The target is a SpoOB alpha-helical domain-containing protein from Bacillota.

Target sequence: MEKHEVCEEIVTLLKKQRHDFVNHLQVIHAMLQMGRGEKALLYIEELAKDPGLVSDAIKAYEEQCGCLHKG

Starting binder: GSEEEEEEELLRLRAAGLDAALIRFILIRLLRLFLRQNKEVIQEIFKHGPISEEIRRRIIEIAMEMVDEIVNVFGIVDPEFVEELREIVEEFFS

Predicted structure:
Amino acid sequence: MEKHEVCEEIVTLLKKQRHDFVNHLQVIHAMLQMGRGEKALLYIEELAKDPGLVSDAIKAYEEQCGCLHKG
Amino acid sequence: GSEEEEEEELLRLRAAGLDAALIRFILIRLLRLFLRQNKEVIQEIFKHGPISEEIRRRIIEIAMEMVDEIVNVFGIVDPEFVEELREIVEEFFS
């Protein structure tokens, strides 16, 4: 029971991460449409250096670890 | 327009051709970052056990839907590039 709830929670978190990356994709697309290829490259490089992308997801999960034991 | 304006437009068109390689590089890099972020989250949460085959398939499906979003947003029509993106996902989870 609890393992099934953890598995659903991870799927939900990964779908949220995909949604956030679709937003990044659309920002990059807009920059490239404006001919701002250098800005688009800097944008993705900053995302690659930002530990907060992973850290924020893990922190949200850890803050909810007690919620994984639903009665 | 003048001959100078036409030459400037031709130069802009050539620069746009160079941007296609940059676009492909950026899209592959974005996809790999997404996959790495997924992997790190999965590893932290499932430290002590393997992921079930059902959950593994759902995770791969989520990643393949990211490929679909990339293809749709950028209007990618090159089937070799679409296959390259899909292969990156498959290899990542192999």

Nothing here has been tested at the bench: every structure and every effect on binding is a model's prediction.

## Mutant 1

Q: Does I26Y/L33F/F34W/V73Q sacrifice predicted binding strength?

A: Yes, a great deal. In the starting binder, our first incumbent, I26, L33 and F34 lie along helix 1 against a largely hydrophobic target surface including F21, I28, L41 and L47. V73, on helix 2, meets target L25 and H29. The mutant cannot be placed reliably. Three larger rings may crowd the interface, but no substitution can be singled out.

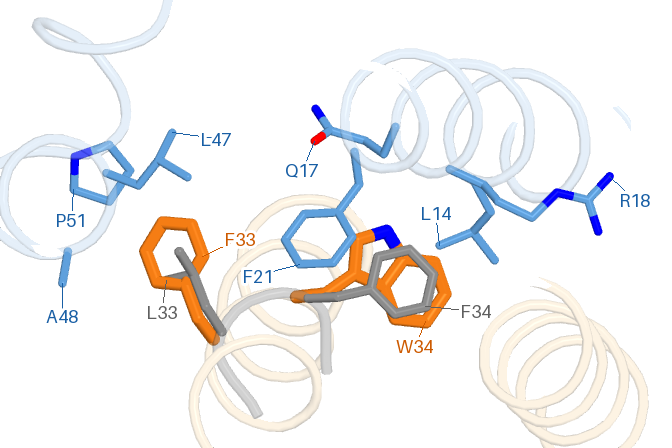
L33F and F34W near target R18, F21, L47 and A48, with old side chains gray, new ones orange and target residues blue. These views use one predicted model apiece and draw its polar contacts as dashes; only those that persist from model to model count as bonds in the text.

## Mutant 2

Q: How does computed binding shift, if at all, with I23H?

A: It shifts downward. Histidine still touches target L32, as isoleucine does, but binder F25, R29 and Q37 lose contact with target L41, I44 and F21, respectively. A polar ring is probably a poorer partner for leucine and may unsettle helix 1.

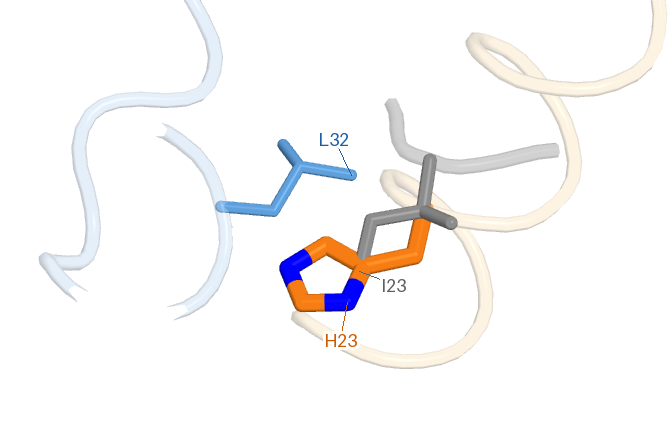
I23H beside target L32.

## Mutant 3

Q: Should L30P/E40Y/R58H/E65D be considered a predicted downgrade from the incumbent?

A: Yes, a severe one, with no dependable bound structure. The incumbent's L30 nestles among target F21, L25, I28 and I44, and its E40 touches target V54. Its R58 and E65 form salt bridges with target E8 and R18. A helix-breaking proline is the obvious suspect, though both bridges are also at risk.

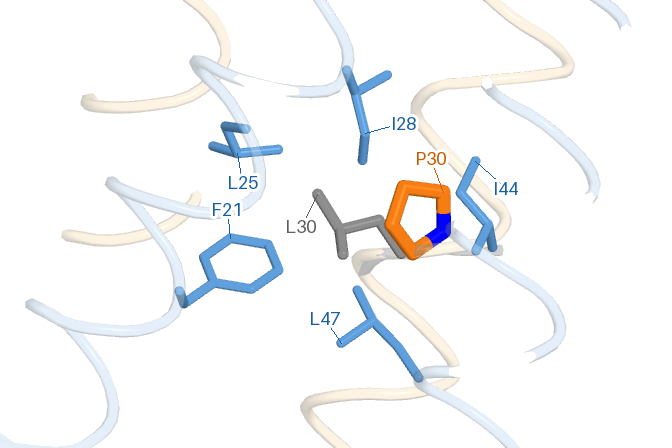
L30P among target F21, L25, I28 and I44.

## Mutant 4

Q: Is L27H/L33E/F34M/E65K expected to hold the target more tightly?

A: Seemingly not; its grip loosens drastically, and its position becomes uncertain. Binder L27 only grazes target L25, but the other sites are well engaged. L33E brings a charge to the greasy patch of target F21, L47 and A48, F34M removes a ring beside target F21, and E65K turns attraction to target R18 into likely repulsion. Any of these could contribute.

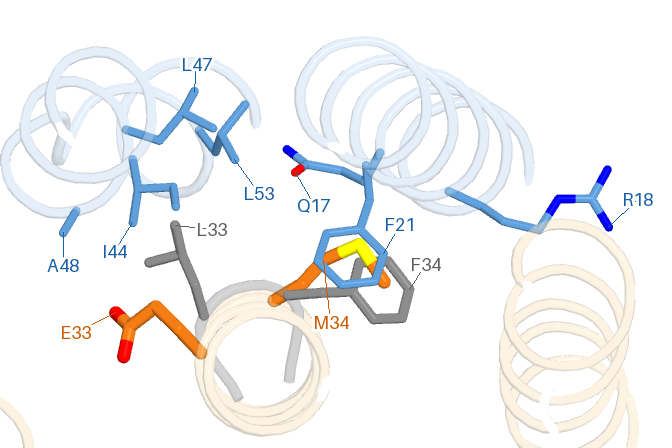
F34M and L33E near target R18, F21, L47 and A48.

## Mutant 5

Q: True or false: in the model, E65Y makes the binder weaker.

A: True, far weaker, and this lone substitution leaves no trustworthy pose. Glutamate on helix 2 both lies against target R18 and pairs with its positive charge. Tyrosine is bulky and neutral, which suggests that the salt bridge, the fit, or both matter here.

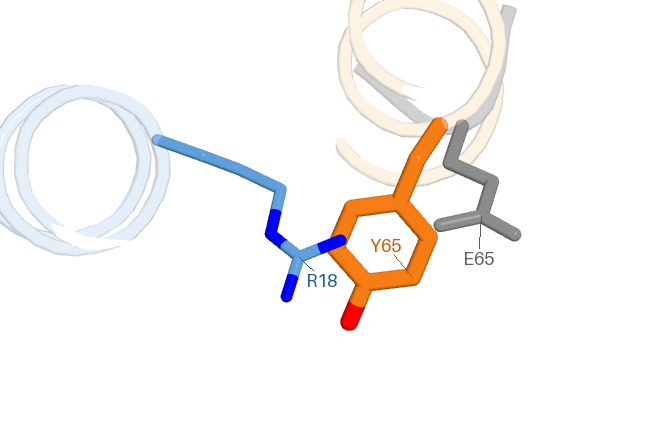
E65Y beside target R18.

## Mutant 6

Q: Does L22Q/F46Y leave predicted binding unchanged?

A: No, it goes down. Binder L22 rests against target G37, whereas glutamine finds no lasting partner. At the far end of helix 1, F46 covers target V6, C7 and I10, while tyrosine keeps only I10. Both substitutions add polarity and give up contact, so they may share the cost.

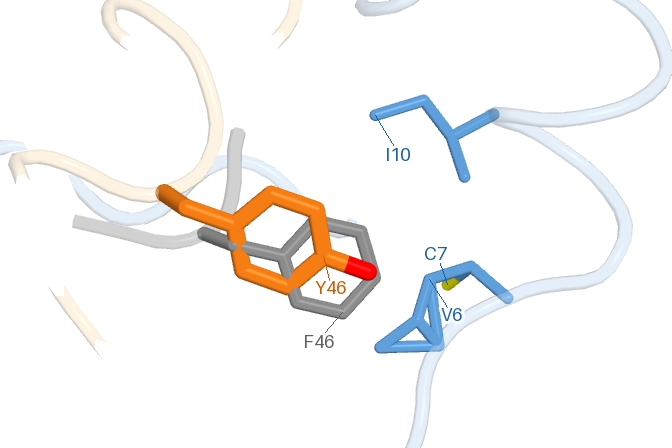
F46Y near target V6, C7 and I10.

## Mutant 7

Q: Does E65D/E69D give up any computed binding strength?

A: Yes, it does. Both helix 2 acids keep their charge but shorten. D65 still touches target R18 but loses the salt bridge, which D69 takes over while staying against target V22. Binder R29 and F74 also slip off target I44 and L25. A relocated bridge apparently does not substitute for the original arrangement.

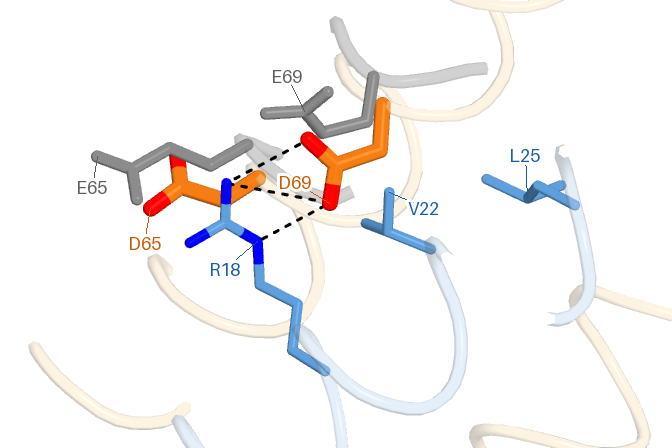
E69D and E65D near target R18, V22 and L25.

## Mutant 8

Q: Which way, if any, does modelled binding move with L27I/L33W/I62Y/M66L?

A: Steeply downward, and no convincing complex emerges. The incumbent's I62 sits among target V11, L14, K15 and R18, and its M66 meets target R18 and F21. Large rings at binder positions 33 and 62 may not fit, but their effects cannot be separated from M66L or the peripheral L27I.

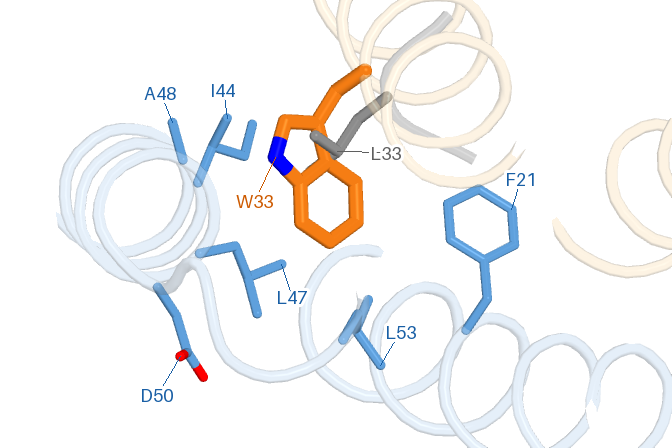
L33W near target F21, I44, L47 and A48.

## Mutant 9

Q: Do the predictions make V41I a downgrade from the incumbent?

A: No, an upgrade. Valine, on helix 1, touches target A57. Isoleucine, one carbon larger, instead reaches target L13, L14 and Q17, and binder Q37 gains a hydrogen bond to that same Q17. The extra carbon plausibly fills space beside the two leucines. V41I is carried forward in the new incumbent.

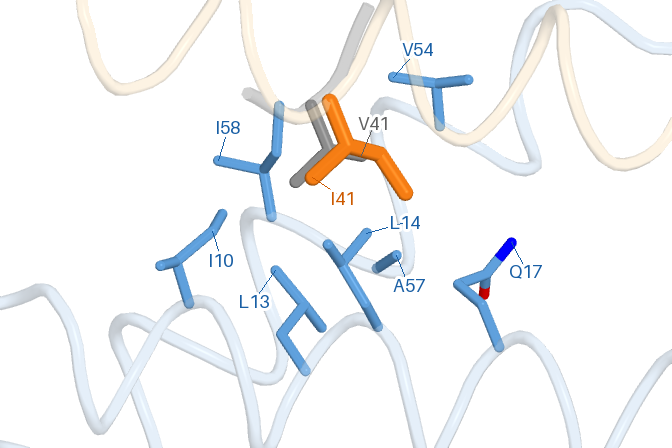
V41I with target L13, L14, Q17 and A57.

## Mutant 10

Q: Does I42Y tighten the predicted hold on the target?

A: Seemingly not; the hold loosens greatly. Isoleucine leans on target L14, but tyrosine makes no stable contact and the binder shifts. Binder L33 leaves target F21, F34 leaves target R18, and the hydrogen bond to target Q17 disappears. This site seems to need a compact hydrophobic side chain.

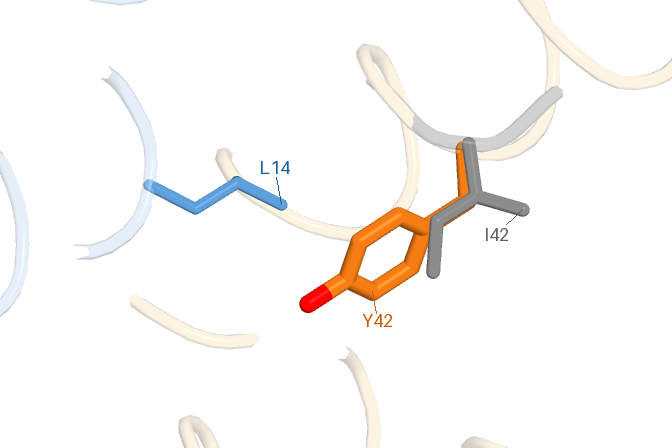
I42Y beside target L14.

## Mutant 11

Q: True or false: I41M/E44N/F46P/I59P weakens computed binding.

A: True, and by a wide margin. M41 keeps target L13 and L14 and adds I10, V54 and I58, while N44 trades target I58 for L68. But P46 abandons target I10, and although P59 still meets target L14, binder R58 loses its bridge to target E8. A proline in each helix probably distorts the scaffold, masking whatever methionine does.

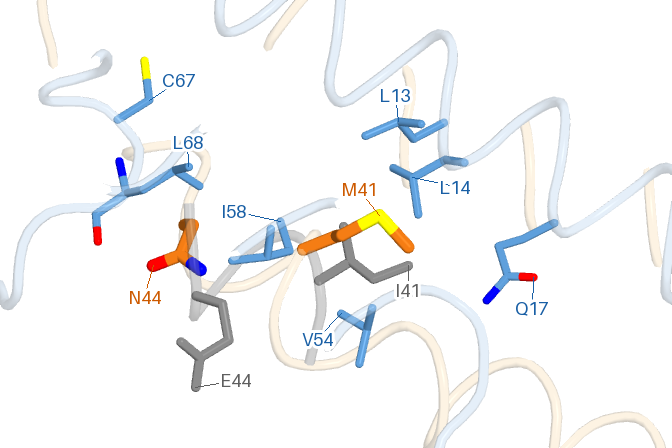
I41M and E44N near target L13, L14, V54, I58 and L68.

## Mutant 12

Q: Is binding expected to stay the same with I26W/Q37D/E69Y/F74S?

A: No, it falls sharply, and the model finds no clear placement. Tryptophan may overfill the spot where binder I26 meets target L32, L41 and I44. Serine cannot cover target L25, I28, H29 and L32 as F74 does. Q37D and E69Y also alter the partners of target Q17 and V22, so the cause stays open.

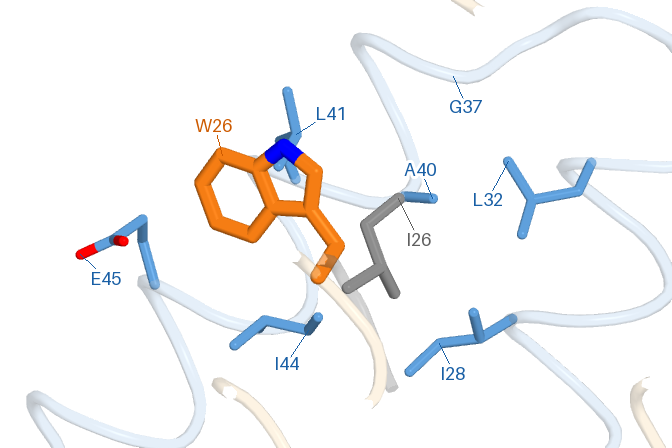
I26W near target L32, L41 and I44, with the mutant laid onto the incumbent's pose.

## Mutant 13

Q: Does I62Y/V73L cost predicted binding strength?

A: Yes, strength is lost. L73 keeps valine's contacts with target L25, Q26 and H29. Y62, however, retains only target K15, giving up V11, L14 and R18, along with a backbone hydrogen bond to R18. That makes the ring the likelier cause, in keeping with mutant 8.

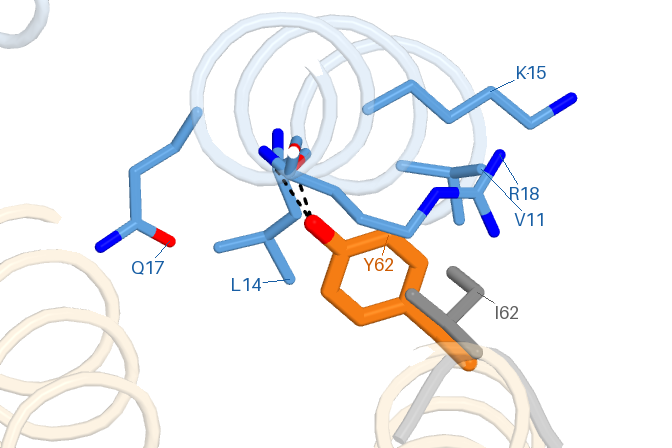
I62Y near target V11, L14, K15 and R18.

## Mutant 14

Q: What shift, if any, does the model give for binding with F74L?

A: A large one downward, with no reliable docking. Phenylalanine on helix 2 spans target L25, I28, H29 and L32. Leucine is also hydrophobic, so the missing ingredient is probably the ring's size and flat shape, which serine in mutant 12 also lacks.

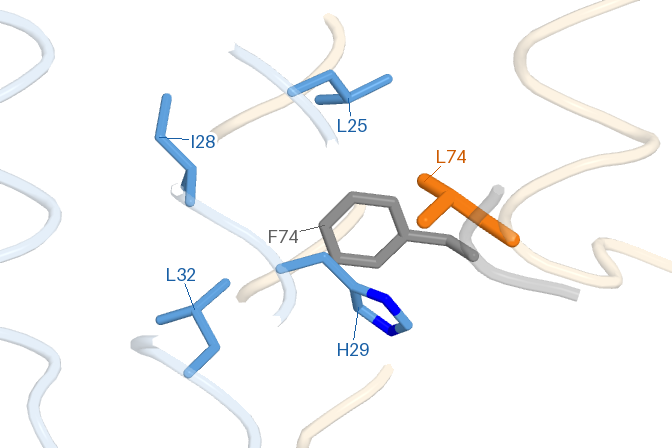
F74L among target L25, I28, H29 and L32.

## Mutant 15

Q: Should we expect R29H/I70L to be a downgrade from the incumbent?

A: Yes, a major one. Binder R29 stretches along target I44 to a salt bridge with target E45. Histidine, shorter and mostly neutral, merely brushes I44 and makes no bridge. L70 keeps isoleucine's contact with target L25, so R29H looks more responsible, though neither is tested alone.

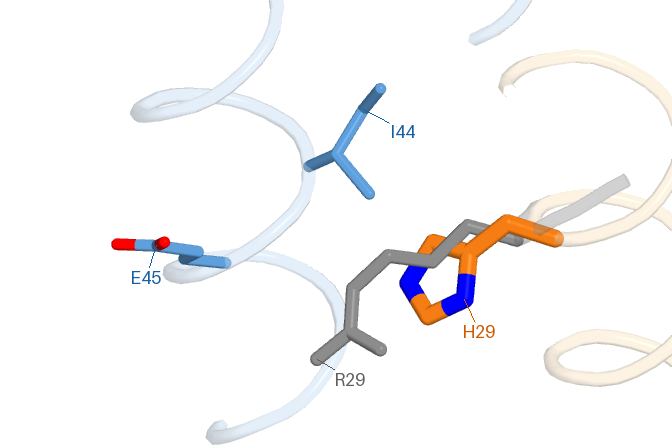
R29H beside target I44 and E45.

## Mutant 16

Q: Does Q37R/V73M grip the target more tightly in the model?

A: Seemingly yes. Arginine gives up glutamine's hydrogen bond to target Q17 and its contacts with target L53 and V54, but keeps F21 and hydrogen-bonds to the backbone of target L47. Methionine meets target L25, Q26 and H29, as valine does. Longer, flexible side chains may settle better here, but the contacts do not show which deserves credit. Both join I41 in the incumbent.

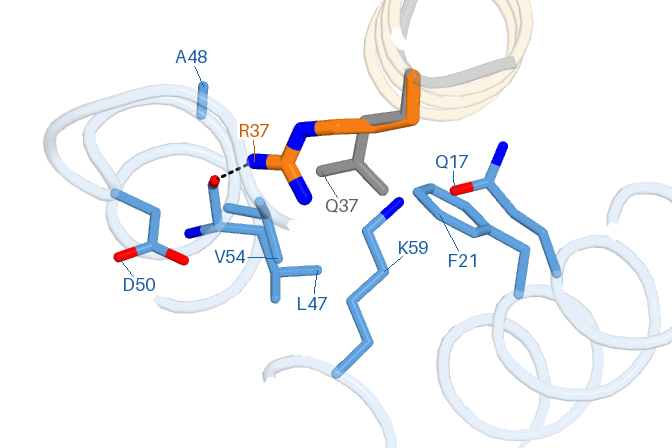
Q37R near target Q17, F21, L47 and V54.

## Mutant 17

Q: True or false: F34L/I59K is predicted to bind more weakly.

A: True, much more weakly. Binder F34 covers target Q17, R18 and F21, while leucine reaches only F21. K59 still touches target L14 but brings a charge to a hydrophobic spot. Binder I41 also loses that leucine, and I62 loses its hydrogen bond to target R18. Either substitution could be loosening the middle of the interface.

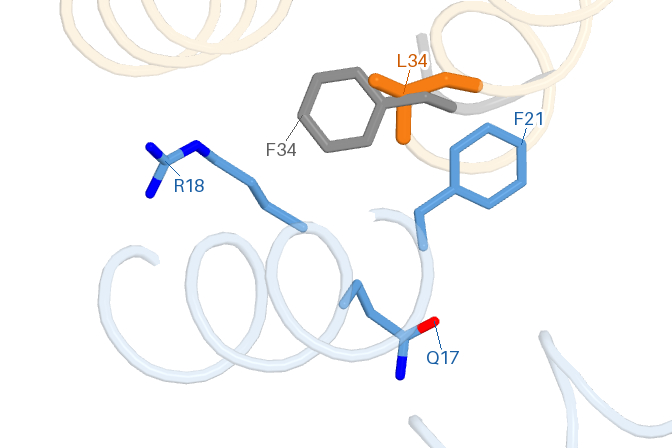
F34L near target Q17, R18 and F21.

## Mutant 18

Q: Does L33I/I45Y/I55L/M66F leave computed binding where it is?

A: No, it goes up. Y45 adds target L13 to isoleucine's contact with I10, and F66 adds target V22 to methionine's R18 and F21. I33 keeps target F21 and A48 but drops L47, while L55 stays against target C7. Binder R58 also no longer sits close to the like-charged target K15. Wider hydrophobic coverage by the rings is a plausible explanation, though no substitution is isolated. All four are kept.

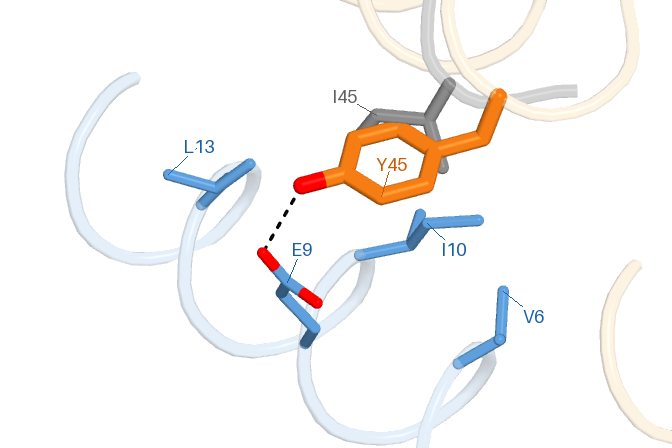
I45Y near target V6, E9, I10 and L13.

## The overall best design

Mutant 18 is the overall best, carrying L33I/Q37R/V41I/I45Y/I55L/M66F/V73M relative to the start. It is predicted to bind far better than the starting binder, with a confidently modelled interface.

Final sequence: GSEEEEEEELLRLRAAGLDAALIRFILIRLLRIFLRRNKEIIQEYFKHGPISEELRRRIIEIAMEFVDEIVNMFGIVDPEFVEELREIVEEFFS

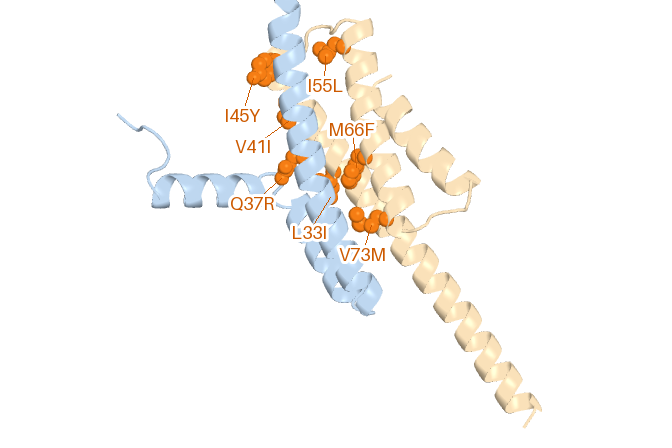
The whole final complex, with the target pale blue, the binder pale orange and side chains that differ from the start as orange spheres.

## What this target wants

The predictions favor two intact helices covering the target's hydrophobic stripe from I10 and L14 through F21 and L25 to L32, with helix 1 also reaching target L41 and I44.

They favor aliphatic side chains at binder positions 26, 30, 33, 41, 42, 59 and 62, and phenylalanine at 34 and 74. The evidence is cleanest for I41, I42 and F74, each tested by a single substitution. Y45, F66, R37 and M73 belong to the best design but are supported only in combination.

They also favor long, charged side chains that form salt bridges: binder E65 with target R18 and, less directly tested, binder R29 with target E45 and binder R58 with target E8.

The models argue against tyrosine at binder position 42 or 65, leucine at 74 and histidine at 23. Mixed mutants further suggest avoiding helical prolines, large rings at 26, 33 or 62, charges facing hydrophobic patches, and shortened salt-bridge partners. Added bulk appears welcome only where it extends contact without displacing the neighbors.